Mutations in a nanobody designed against FliS

A lone histidine, next to an arginine and near exposed aliphatic side chains, marked the largely helical site studied here on the flagellar protein FliS from Planctomycetota. The binder was a nanobody (VHH) of 116 residues, numbered sequentially rather than by an antibody scheme. All structures and binding outcomes were computed, and none was measured.

Target sequence: MSQLGIYRKQSLSGGWTRIEMLVQIYDRAIASLDICCDALANGDNSLFSRHLIISQKAIVALHAGLKPEEDEVAYNVARLLHFVVVSIGEGRFADASRILKQLRSGFAAIIEEANQLEREGKIPAMASHDSYQSTA

Starting nanobody: QVQLVESGGGLVQPGGRLRLSCAASGFTDSLSSVQWYRQSPGTERELVAAILLRDGDDDYGDSVKGRFTISRDNAKTTVYLEMNSLKPEDTATYYCSAREETTKYWGRGTQVTVSS

Structure prediction before any mutation:
């Protein structure tokens, strides 16, 4: 099962909106880890501290979206996220970012497929989560 | 292939202002983030400003915070760096960088020179 399948399975109640939100959380974590690398190289402790916290919160959110007890692939993704946290604690921000980029790459194909179907008029335009619920 | 083109650099007096532009083209999906860096000869590249394009969240290096503002054009994929209260130490080549998925792209740079 691909890494896309584990998140799609875990977000079925939220549909494509849930997967897109997960990709945004990956992007925030990746951007903040890259900023941590740059801030350390520049001696900018304030910028580093802000983005260290942002990255950690994002990784906790990604981990909370998994059910490792229900799926072997979800279990292995959770182990990779734990390794990301350990890497951050050891100051290896580029390594942490690289692993997150690999996980993130698995979701890009699902979003592109959904966007293509929307452009073709085969599914409705994706509304915000609140708007989607309010139209029920 | 994403291409990034910086513009707006030039010579300016201390206390002056400039606006840099970074025009992105050739991407197949949305860009996730854009950063401005600067580098003077003999120094390491310094992160100046960053923005997450989906949320508009921005942040700045301490050396420029309060003087520089990064922003985006919601209708286009152009990112701006407004530079106010310029100082001689802001003299550098400024590069924009953008990420699409896992790939980071770089512009060729634009020169900013602050001197009296």
């Amino acid at each position: 099962m691909s890494q896309l399948g584990i998140y799609r399975k875990q977000s079925l109640s939220g549909g494509w909106t849930r997967i897109e939100m997960l990709v945004q959380i990956y992007d925030r974590a990746i951007a903040s880890l890259d900023i941590c690398c740059d801030a350390l190289a520049n001696g900018d402790n304030s910028l580093f501290s802000r983005h260290l916290i942002i990255s950690q919160k994002a990784i906790v959110a990604l981990h909370a979206g998994l059910k490792p007890e229900e799926d072997e692939v979800a279990y292995n993704v959770a182990r990779l996220l734990h390794f990301v946290v350990v890497s951050i604690g050891e100051g290896r921000f580029a390594d942490a970012s690289r692993i997150l980029k690999q996980l993130r790459s698995g979701f890009a194909a699902i979003i592109e497929e959904a966007n293509q179907l929307e452009r073709e008029g085969k599914i409705p335009a994706m509304a915000s989560h609140d708007s989607y619920q309010s139209t029920a | 292939q994403v291409q990034l083109v910086e513009s707006g650099g030039g010579l300016v007096q201390p206390g002056g202002r400039l606006r840099l532009s970074c025009a992105a083209s050739g991407f197949t999906d949305s860009l996730s983030s854009v950063q401005w860096y600067r580098q003077s000869p003999g120094t390491e590249r310094e992160l100046v400003a960053a923005i997450l394009l989906r949320d508009g969240d921005d942040d700045y290096g301490d050396s420029v915070k309060g003087r520089f503002t990064i922003s985006r054009d919601n209708a286009k994929t152009t990112v701006y760096l407004e530079m106010n209260s310029l100082k001689p130490e802001d003299t550098a080549t400024y590069y924009c960088s953008a990420r699409e998925e896992t790939t980071k792209y770089w512009g060729r740079g634009t020169q900013v020179t602050v001197s009296s």

The nanobody met the site with its three CDR loops and part of its framework, where Tyr37 hydrogen-bonded to target Asp38 and Leu47 lay against target Ile35. Each mutant was built on and compared with the reference, the best design up to that point, beginning with the starting nanobody.

The first mutant carried asparagine in place of Arg54 and tyrosine in place of Asp57, both in CDR2. The arginine had touched target Gln24, and the aspartate had formed a salt bridge with target Arg28. Predicted binding was weaker. Asn54 still reached Gln24, while Tyr57 lay against target His51 and Ile54, and binder Arg99 gained a salt bridge to target Asp34 but neared the like-charged target Lys101. The ring may have fitted poorly, although the mutations were not tested apart.

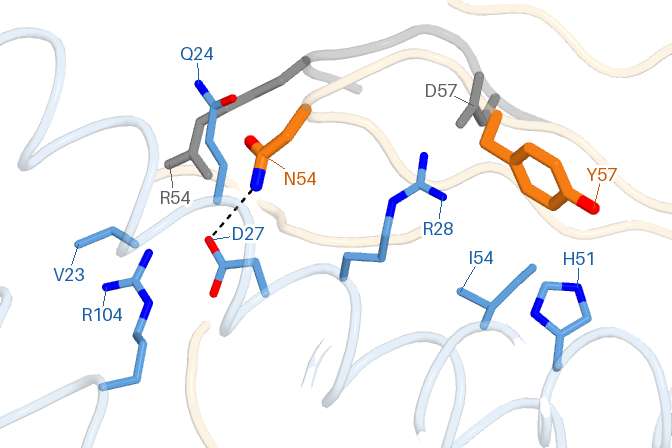
Asparagine in place of Arg54 and tyrosine in place of Asp57 near target Gln24, Arg28 and His51, with old side chains in gray, new ones in orange and target residues in blue. Only one of the repeated predictions is pictured each time, with dashes for its possible hydrogen bonds; only those that persist from model to model count as bonds in the text.

In CDR3, tyrosine was put in place of Arg99, which had paired with target Asp27 and touched Ile30, close to the positive charge of target Arg104. Predicted affinity fell sharply. Tyr99 offered only a hydrogen bond to target Asp34, and binder Leu47 lost its contacts with target Asp38 and Asn42. In this background the ring apparently failed to settle, and the framework may have shifted.

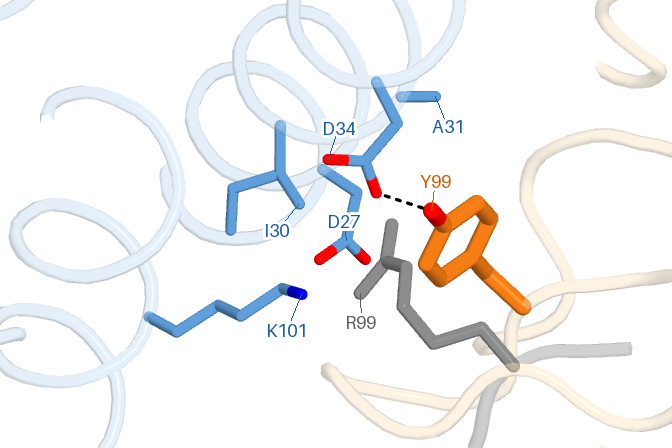
Tyrosine in place of Arg99, with target Asp27, Ile30 and Asp34.

Asparagine in place of Ser32, a CDR1 residue resting on target Asp27, was combined with glutamine in place of Glu101, a CDR3 residue that grazed target Arg104. The mutant was predicted to bind worse. Asn32 added a hydrogen bond to the Asp27 backbone and Gln101 remained peripheral, so the contacts did not explain the loss.

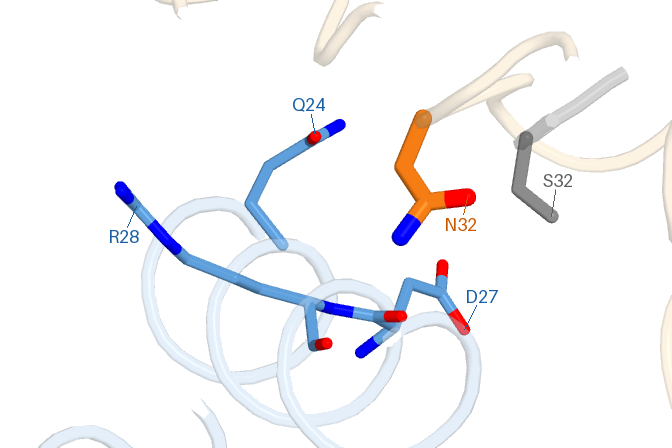
Asparagine in place of Ser32, with target Gln24, Asp27 and Arg28.

Another CDR2 mutant had tryptophan in place of Ala50, which touched target Ile35, and isoleucine in place of Arg54, which touched target Gln24. Predicted binding was much weaker. Trp50 spread across target Ala31, Ile35 and His51, Ile54 stayed on Gln24, and binder Arg99 again came near target Asp34 and Lys101. A large indole may have crowded a space suited to a methyl group, though the loss of Arg54 could also have contributed.

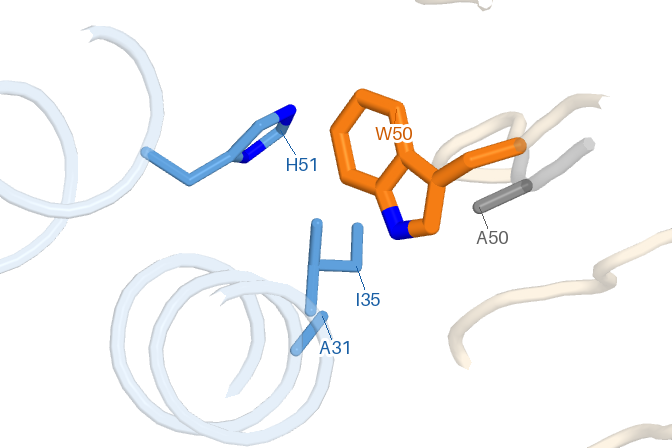
Tryptophan in place of Ala50, with target Ala31, Ile35 and His51.

Proline in place of Ser32, beside target Asp27, came with arginine in place of Asp59. This CDR2 aspartate had formed a salt bridge with target Arg50, hydrogen-bonded to His51 and leaned on target Leu47. The pair was predicted to bind far worse. No reliable pose emerged, so new contacts could not be assigned. A positive charge facing Arg50 was a plausible cause, as was the strain proline can impose on a loop.

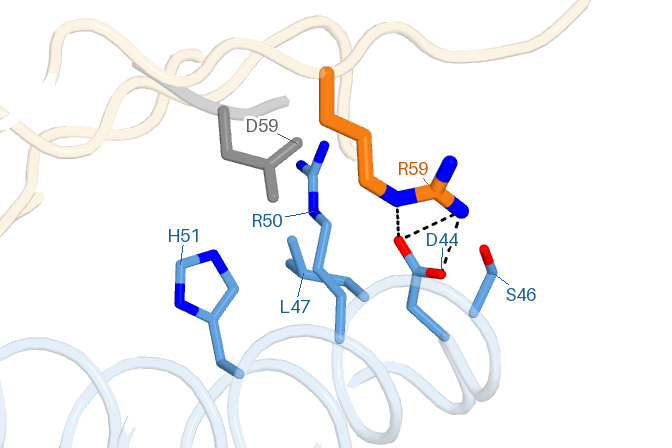
Arginine in place of Asp59, with target Leu47, Arg50 and His51.

With aspartate in place of Thr102, a CDR3 residue lying against target Lys101, predicted affinity fell. Asp102 still touched the lysine but formed no salt bridge. The carboxylate may have given up water without gaining a charged partner.

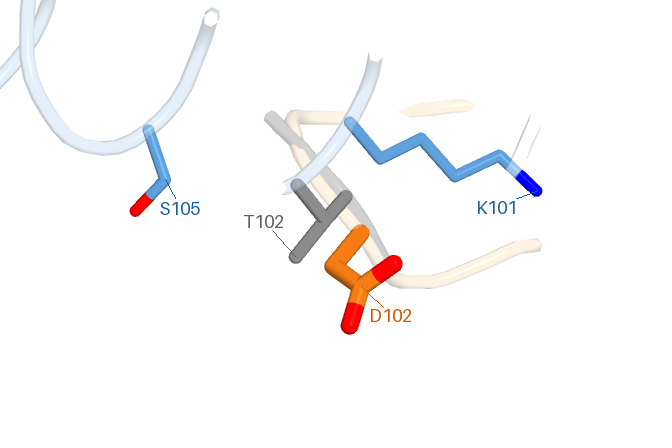
Aspartate in place of Thr102, with target Lys101 and Ser105.

Histidine in place of Asp59, the partner of target Arg50 and His51, was tested together with tyrosine in place of Glu101, at the fringe of target Arg104. Predicted binding was far weaker, and the complex could not be modelled with confidence. Histidine would have removed the negative charge facing Arg50, but the tyrosine's share was unknown.

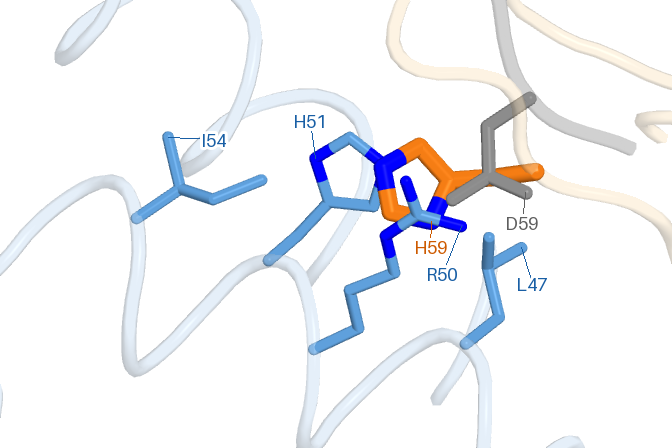
Histidine in place of Asp59, with target Leu47, Arg50 and His51.

Glutamine in place of Asp59 altered the same contact with target Arg50 and His51, with no accompanying mutation. Predicted affinity dropped steeply, again without a dependable pose. Since glutamine can still hydrogen-bond, the position probably required the charge of aspartate, its short reach, or both.

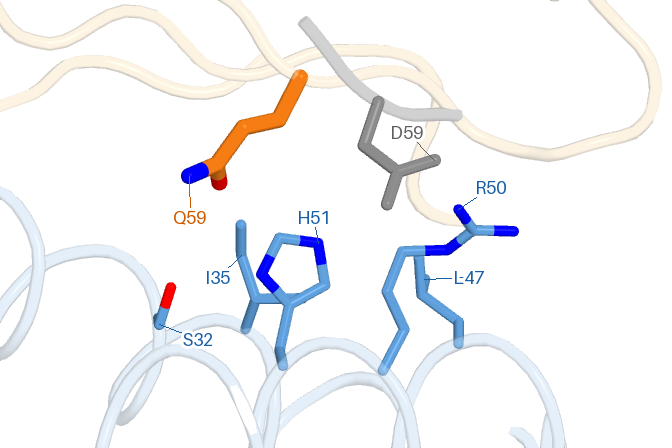
Glutamine in place of Asp59, with target Leu47, Arg50 and His51.

The next mutant combined phenylalanine in place of Leu52, a CDR2 residue touching target Arg28, with histidine in place of Arg99, which paired with target Asp27 near Ile30 and Arg104. It was predicted to bind better and became the reference. Phe52 covered target Ala31 and His51 as well as Arg28, while His99 hydrogen-bonded to target Asp34. Broader packing and relief of repulsion from Arg104 could each have helped.

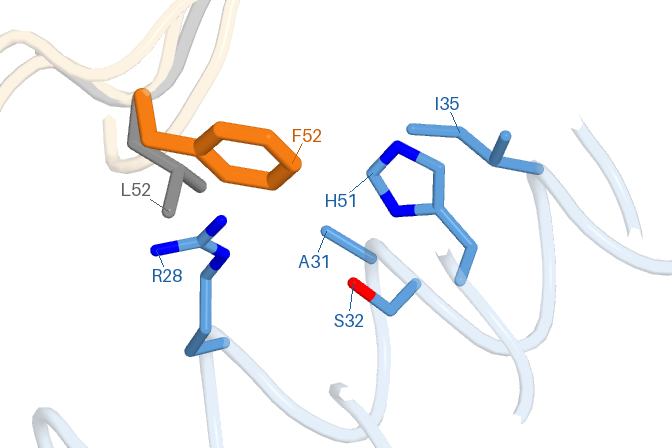
Phenylalanine in place of Leu52, with target Arg28, Ala31 and His51 and the old binder laid onto the new pose.

Glycine in place of Asp57 removed a side chain that had formed a salt bridge with target Arg28. Predicted binding was essentially unchanged, and the reference was kept. Gly57 made no lasting contact with FliS. The bridge was apparently dispensable, perhaps because binder Asp55 also paired with Arg28.

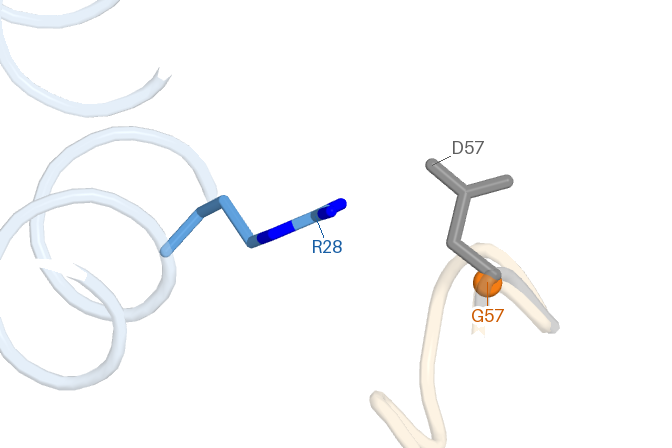
Glycine in place of Asp57, with target Arg28.

In CDR1, aspartate in place of Ser32, which touched target Asp27, accompanied asparagine in place of Ser33, which skimmed target Ala31. The mutant was predicted to bind about as well as the reference. Asp32 stayed clear of the target and Asn33 settled on Ala31, while binder Phe52 lost that alanine and His99 lost its hydrogen bond. Gains and losses may have cancelled.

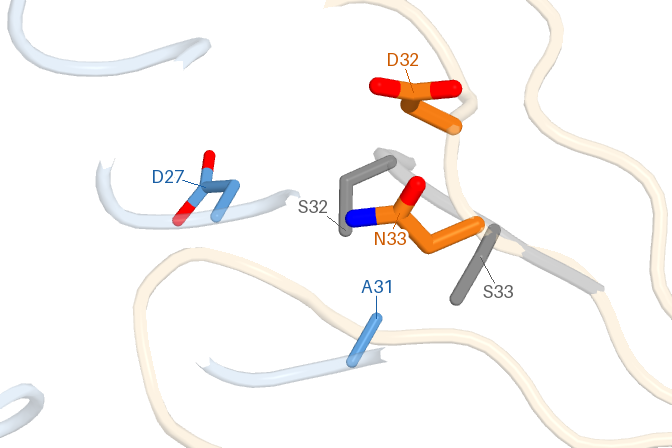
Asparagine in place of Ser33 and aspartate in place of Ser32, with target Asp27 and Ala31.

Leucine in place of Phe52, which spanned target Arg28, Ala31 and His51, was paired with glutamate in place of Asp55, a salt-bridge partner of Arg28. Predicted affinity hardly moved. Leu52 touched only Arg28, and Glu55 lay against target Gln24 instead. The contacts did not explain this tolerance, but the phenyl ring was evidently not essential in this combination, which included His99.

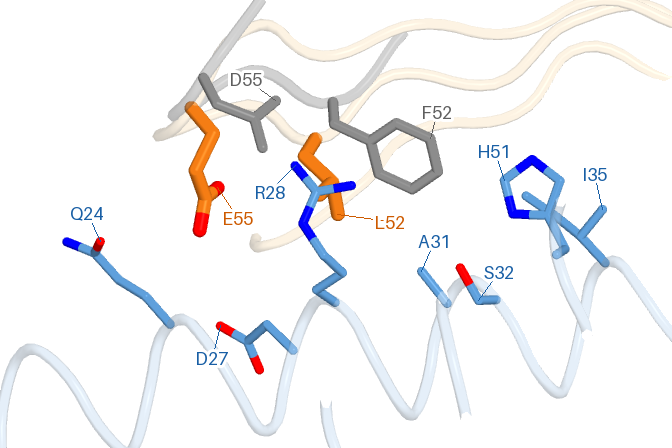
Leucine in place of Phe52 and glutamate in place of Asp55, with target Gln24, Arg28, Ala31 and His51.

Tyrosine was then put in place of His99, whose contact had been a hydrogen bond to target Asp34. Predicted affinity rose, and this mutant, carrying Phe52 and Tyr99, became the reference. Tyr99 kept the bond and also nestled against target Ile30, Ala31 and Lys101, while binder Lys104 gained a salt bridge to Asp34. The same tyrosine had fared badly with Leu52, suggesting that Phe52 favored a pose in which it could pack.

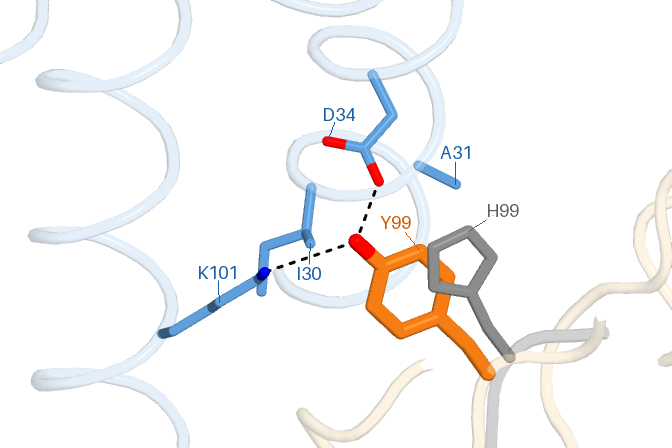
Tyrosine in place of His99, with target Ile30, Ala31, Asp34 and Lys101.

Glycine in place of Glu101, which now rested on target Arg104, left predicted binding much the same. Gly101 only brushed target Asp27 and Arg104, and binder Tyr99 lost touch with target Ala31. The glutamate, which had formed no salt bridge, probably contributed little.

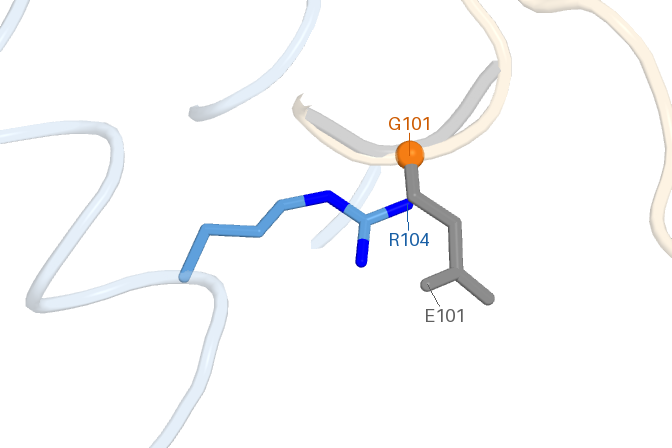
Glycine in place of Glu101, with target Arg104.

Glycine in place of Glu101 was also combined with isoleucine in place of Thr102. The glutamate had touched target Arg104, and the threonine both Lys101 and Arg104. There was no appreciable change in predicted affinity. Gly101 remained marginal, and Ile102 kept the threonine's contacts while extending to target Ser105. An uncharged, branched side chain seemed adequate here, with no reward for extra size.

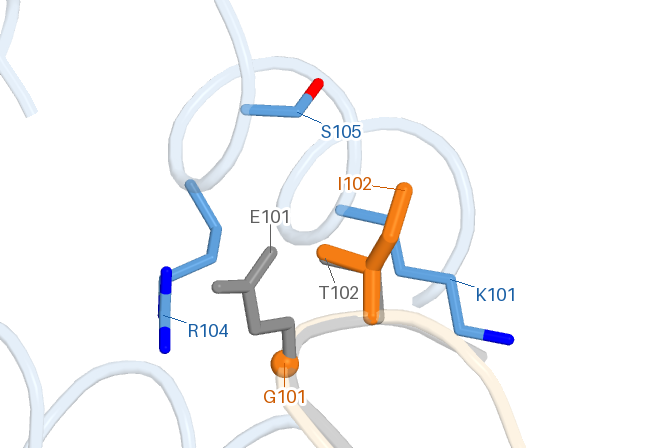
Isoleucine in place of Thr102 and glycine in place of Glu101, with target Lys101, Arg104 and Ser105.

Alanine was put in place of Asp58, a CDR2 residue with no persistent target contact. The mutant was predicted to bind about equally well. Ala58 likewise stayed away from FliS, which probably explained the tolerance, although binder Tyr99 slipped off target Ala31.

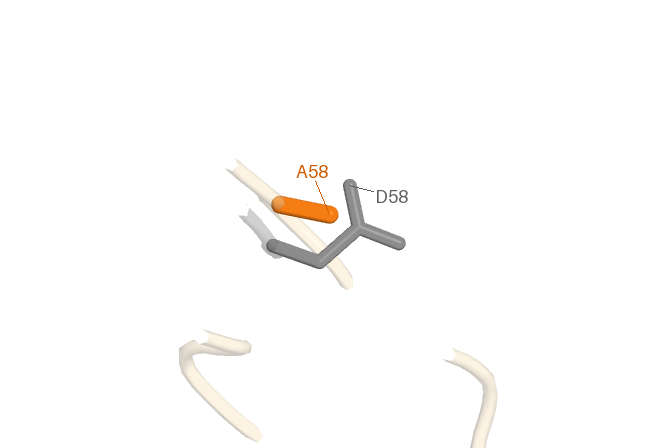
Alanine in place of Asp58, with no target residue close enough to be drawn.

Leucine in place of Ser33, at the edge of target Ala31, came with histidine in place of binder Lys104, which had a salt bridge to target Asp34. Predicted binding was much weaker. Leu33 pressed on Ala31 and His104 lost contact with the target. Binder Tyr99 left target Lys101 and Thr102 left target Arg104, while Leu47 and Asp59 gained packing on target Leu47 and Arg50, respectively. Added bulk or the missing salt bridge may have tilted CDR3 away.

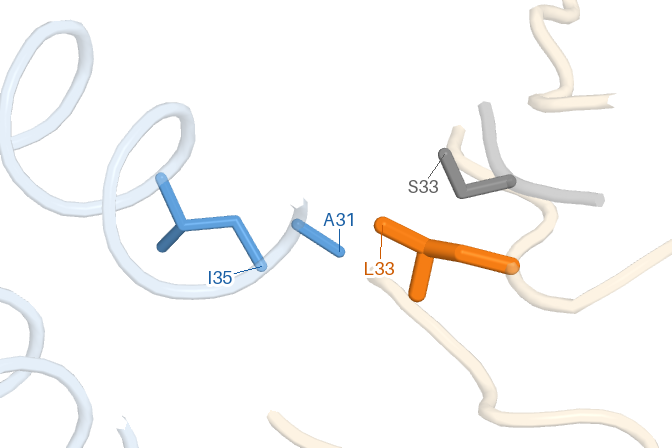
Leucine in place of Ser33, with target Ala31 and Ile35.

Glycine in place of Ser32, beside target Asp27, was combined with isoleucine in place of Phe52, which covered target Arg28, Ala31 and His51. Predicted affinity fell markedly. Gly32 scarcely reached Asp27, and Ile52 retained only Arg28. Binder Tyr99 lost target Ile30 and Ala31, and Glu101 lost target Arg104. New contacts, including a salt bridge from binder Lys104 to target Asp38, did not compensate. This was consistent with Tyr99 depending on Phe52, although the glycine could have contributed.

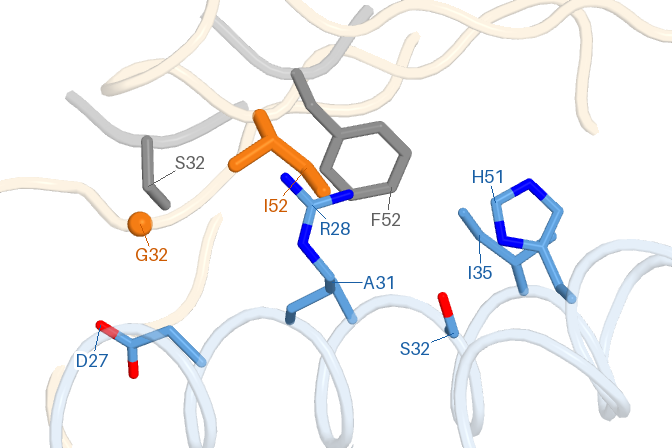
Isoleucine in place of Phe52 and glycine in place of Ser32, with target Asp27, Arg28, Ala31 and His51.

The best design overall had phenylalanine in place of Leu52 and tyrosine in place of Arg99. It was predicted to bind far better than the starting nanobody, with a confidently modelled interface.

Final nanobody: QVQLVESGGGLVQPGGRLRLSCAASGFTDSLSSVQWYRQSPGTERELVAAIFLRDGDDDYGDSVKGRFTISRDNAKTTVYLEMNSLKPEDTATYYCSAYEETTKYWGRGTQVTVSS

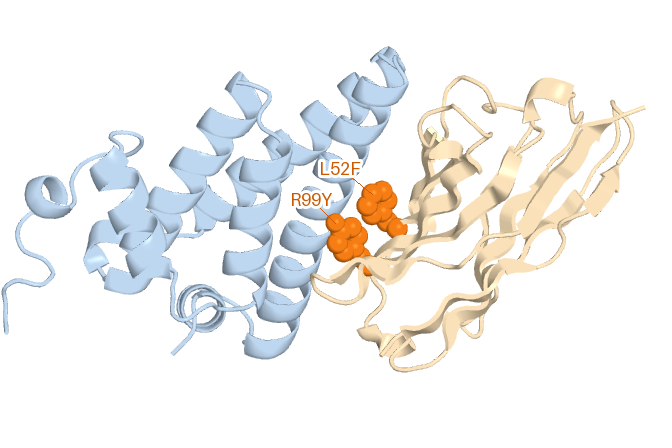
The whole final complex, with FliS in pale blue, the nanobody in pale orange and the side chains that differ from the start as orange spheres.

The predictions favored aspartate at binder position 59, facing target Arg50 and His51, and a pair of aromatic residues: phenylalanine at 52 over target Arg28, Ala31 and His51, and tyrosine at 99 against target Ile30 and Ala31, hydrogen-bonded to Asp34. Binder Lys104 supplied a further partner for Asp34, and framework Tyr37 and Leu47, never mutated, lay on target Asp38 and Ile35. Binder positions 57, 58 and 101 tolerated small side chains, and 102 accepted threonine or isoleucine. The predictions argued against replacing Asp59, placing aspartate at 102, or using Tyr99 without Phe52. Tryptophan at 50, leucine at 33, and the loss of binder Arg54 or Lys104 were also disfavored, though only as parts of double mutants.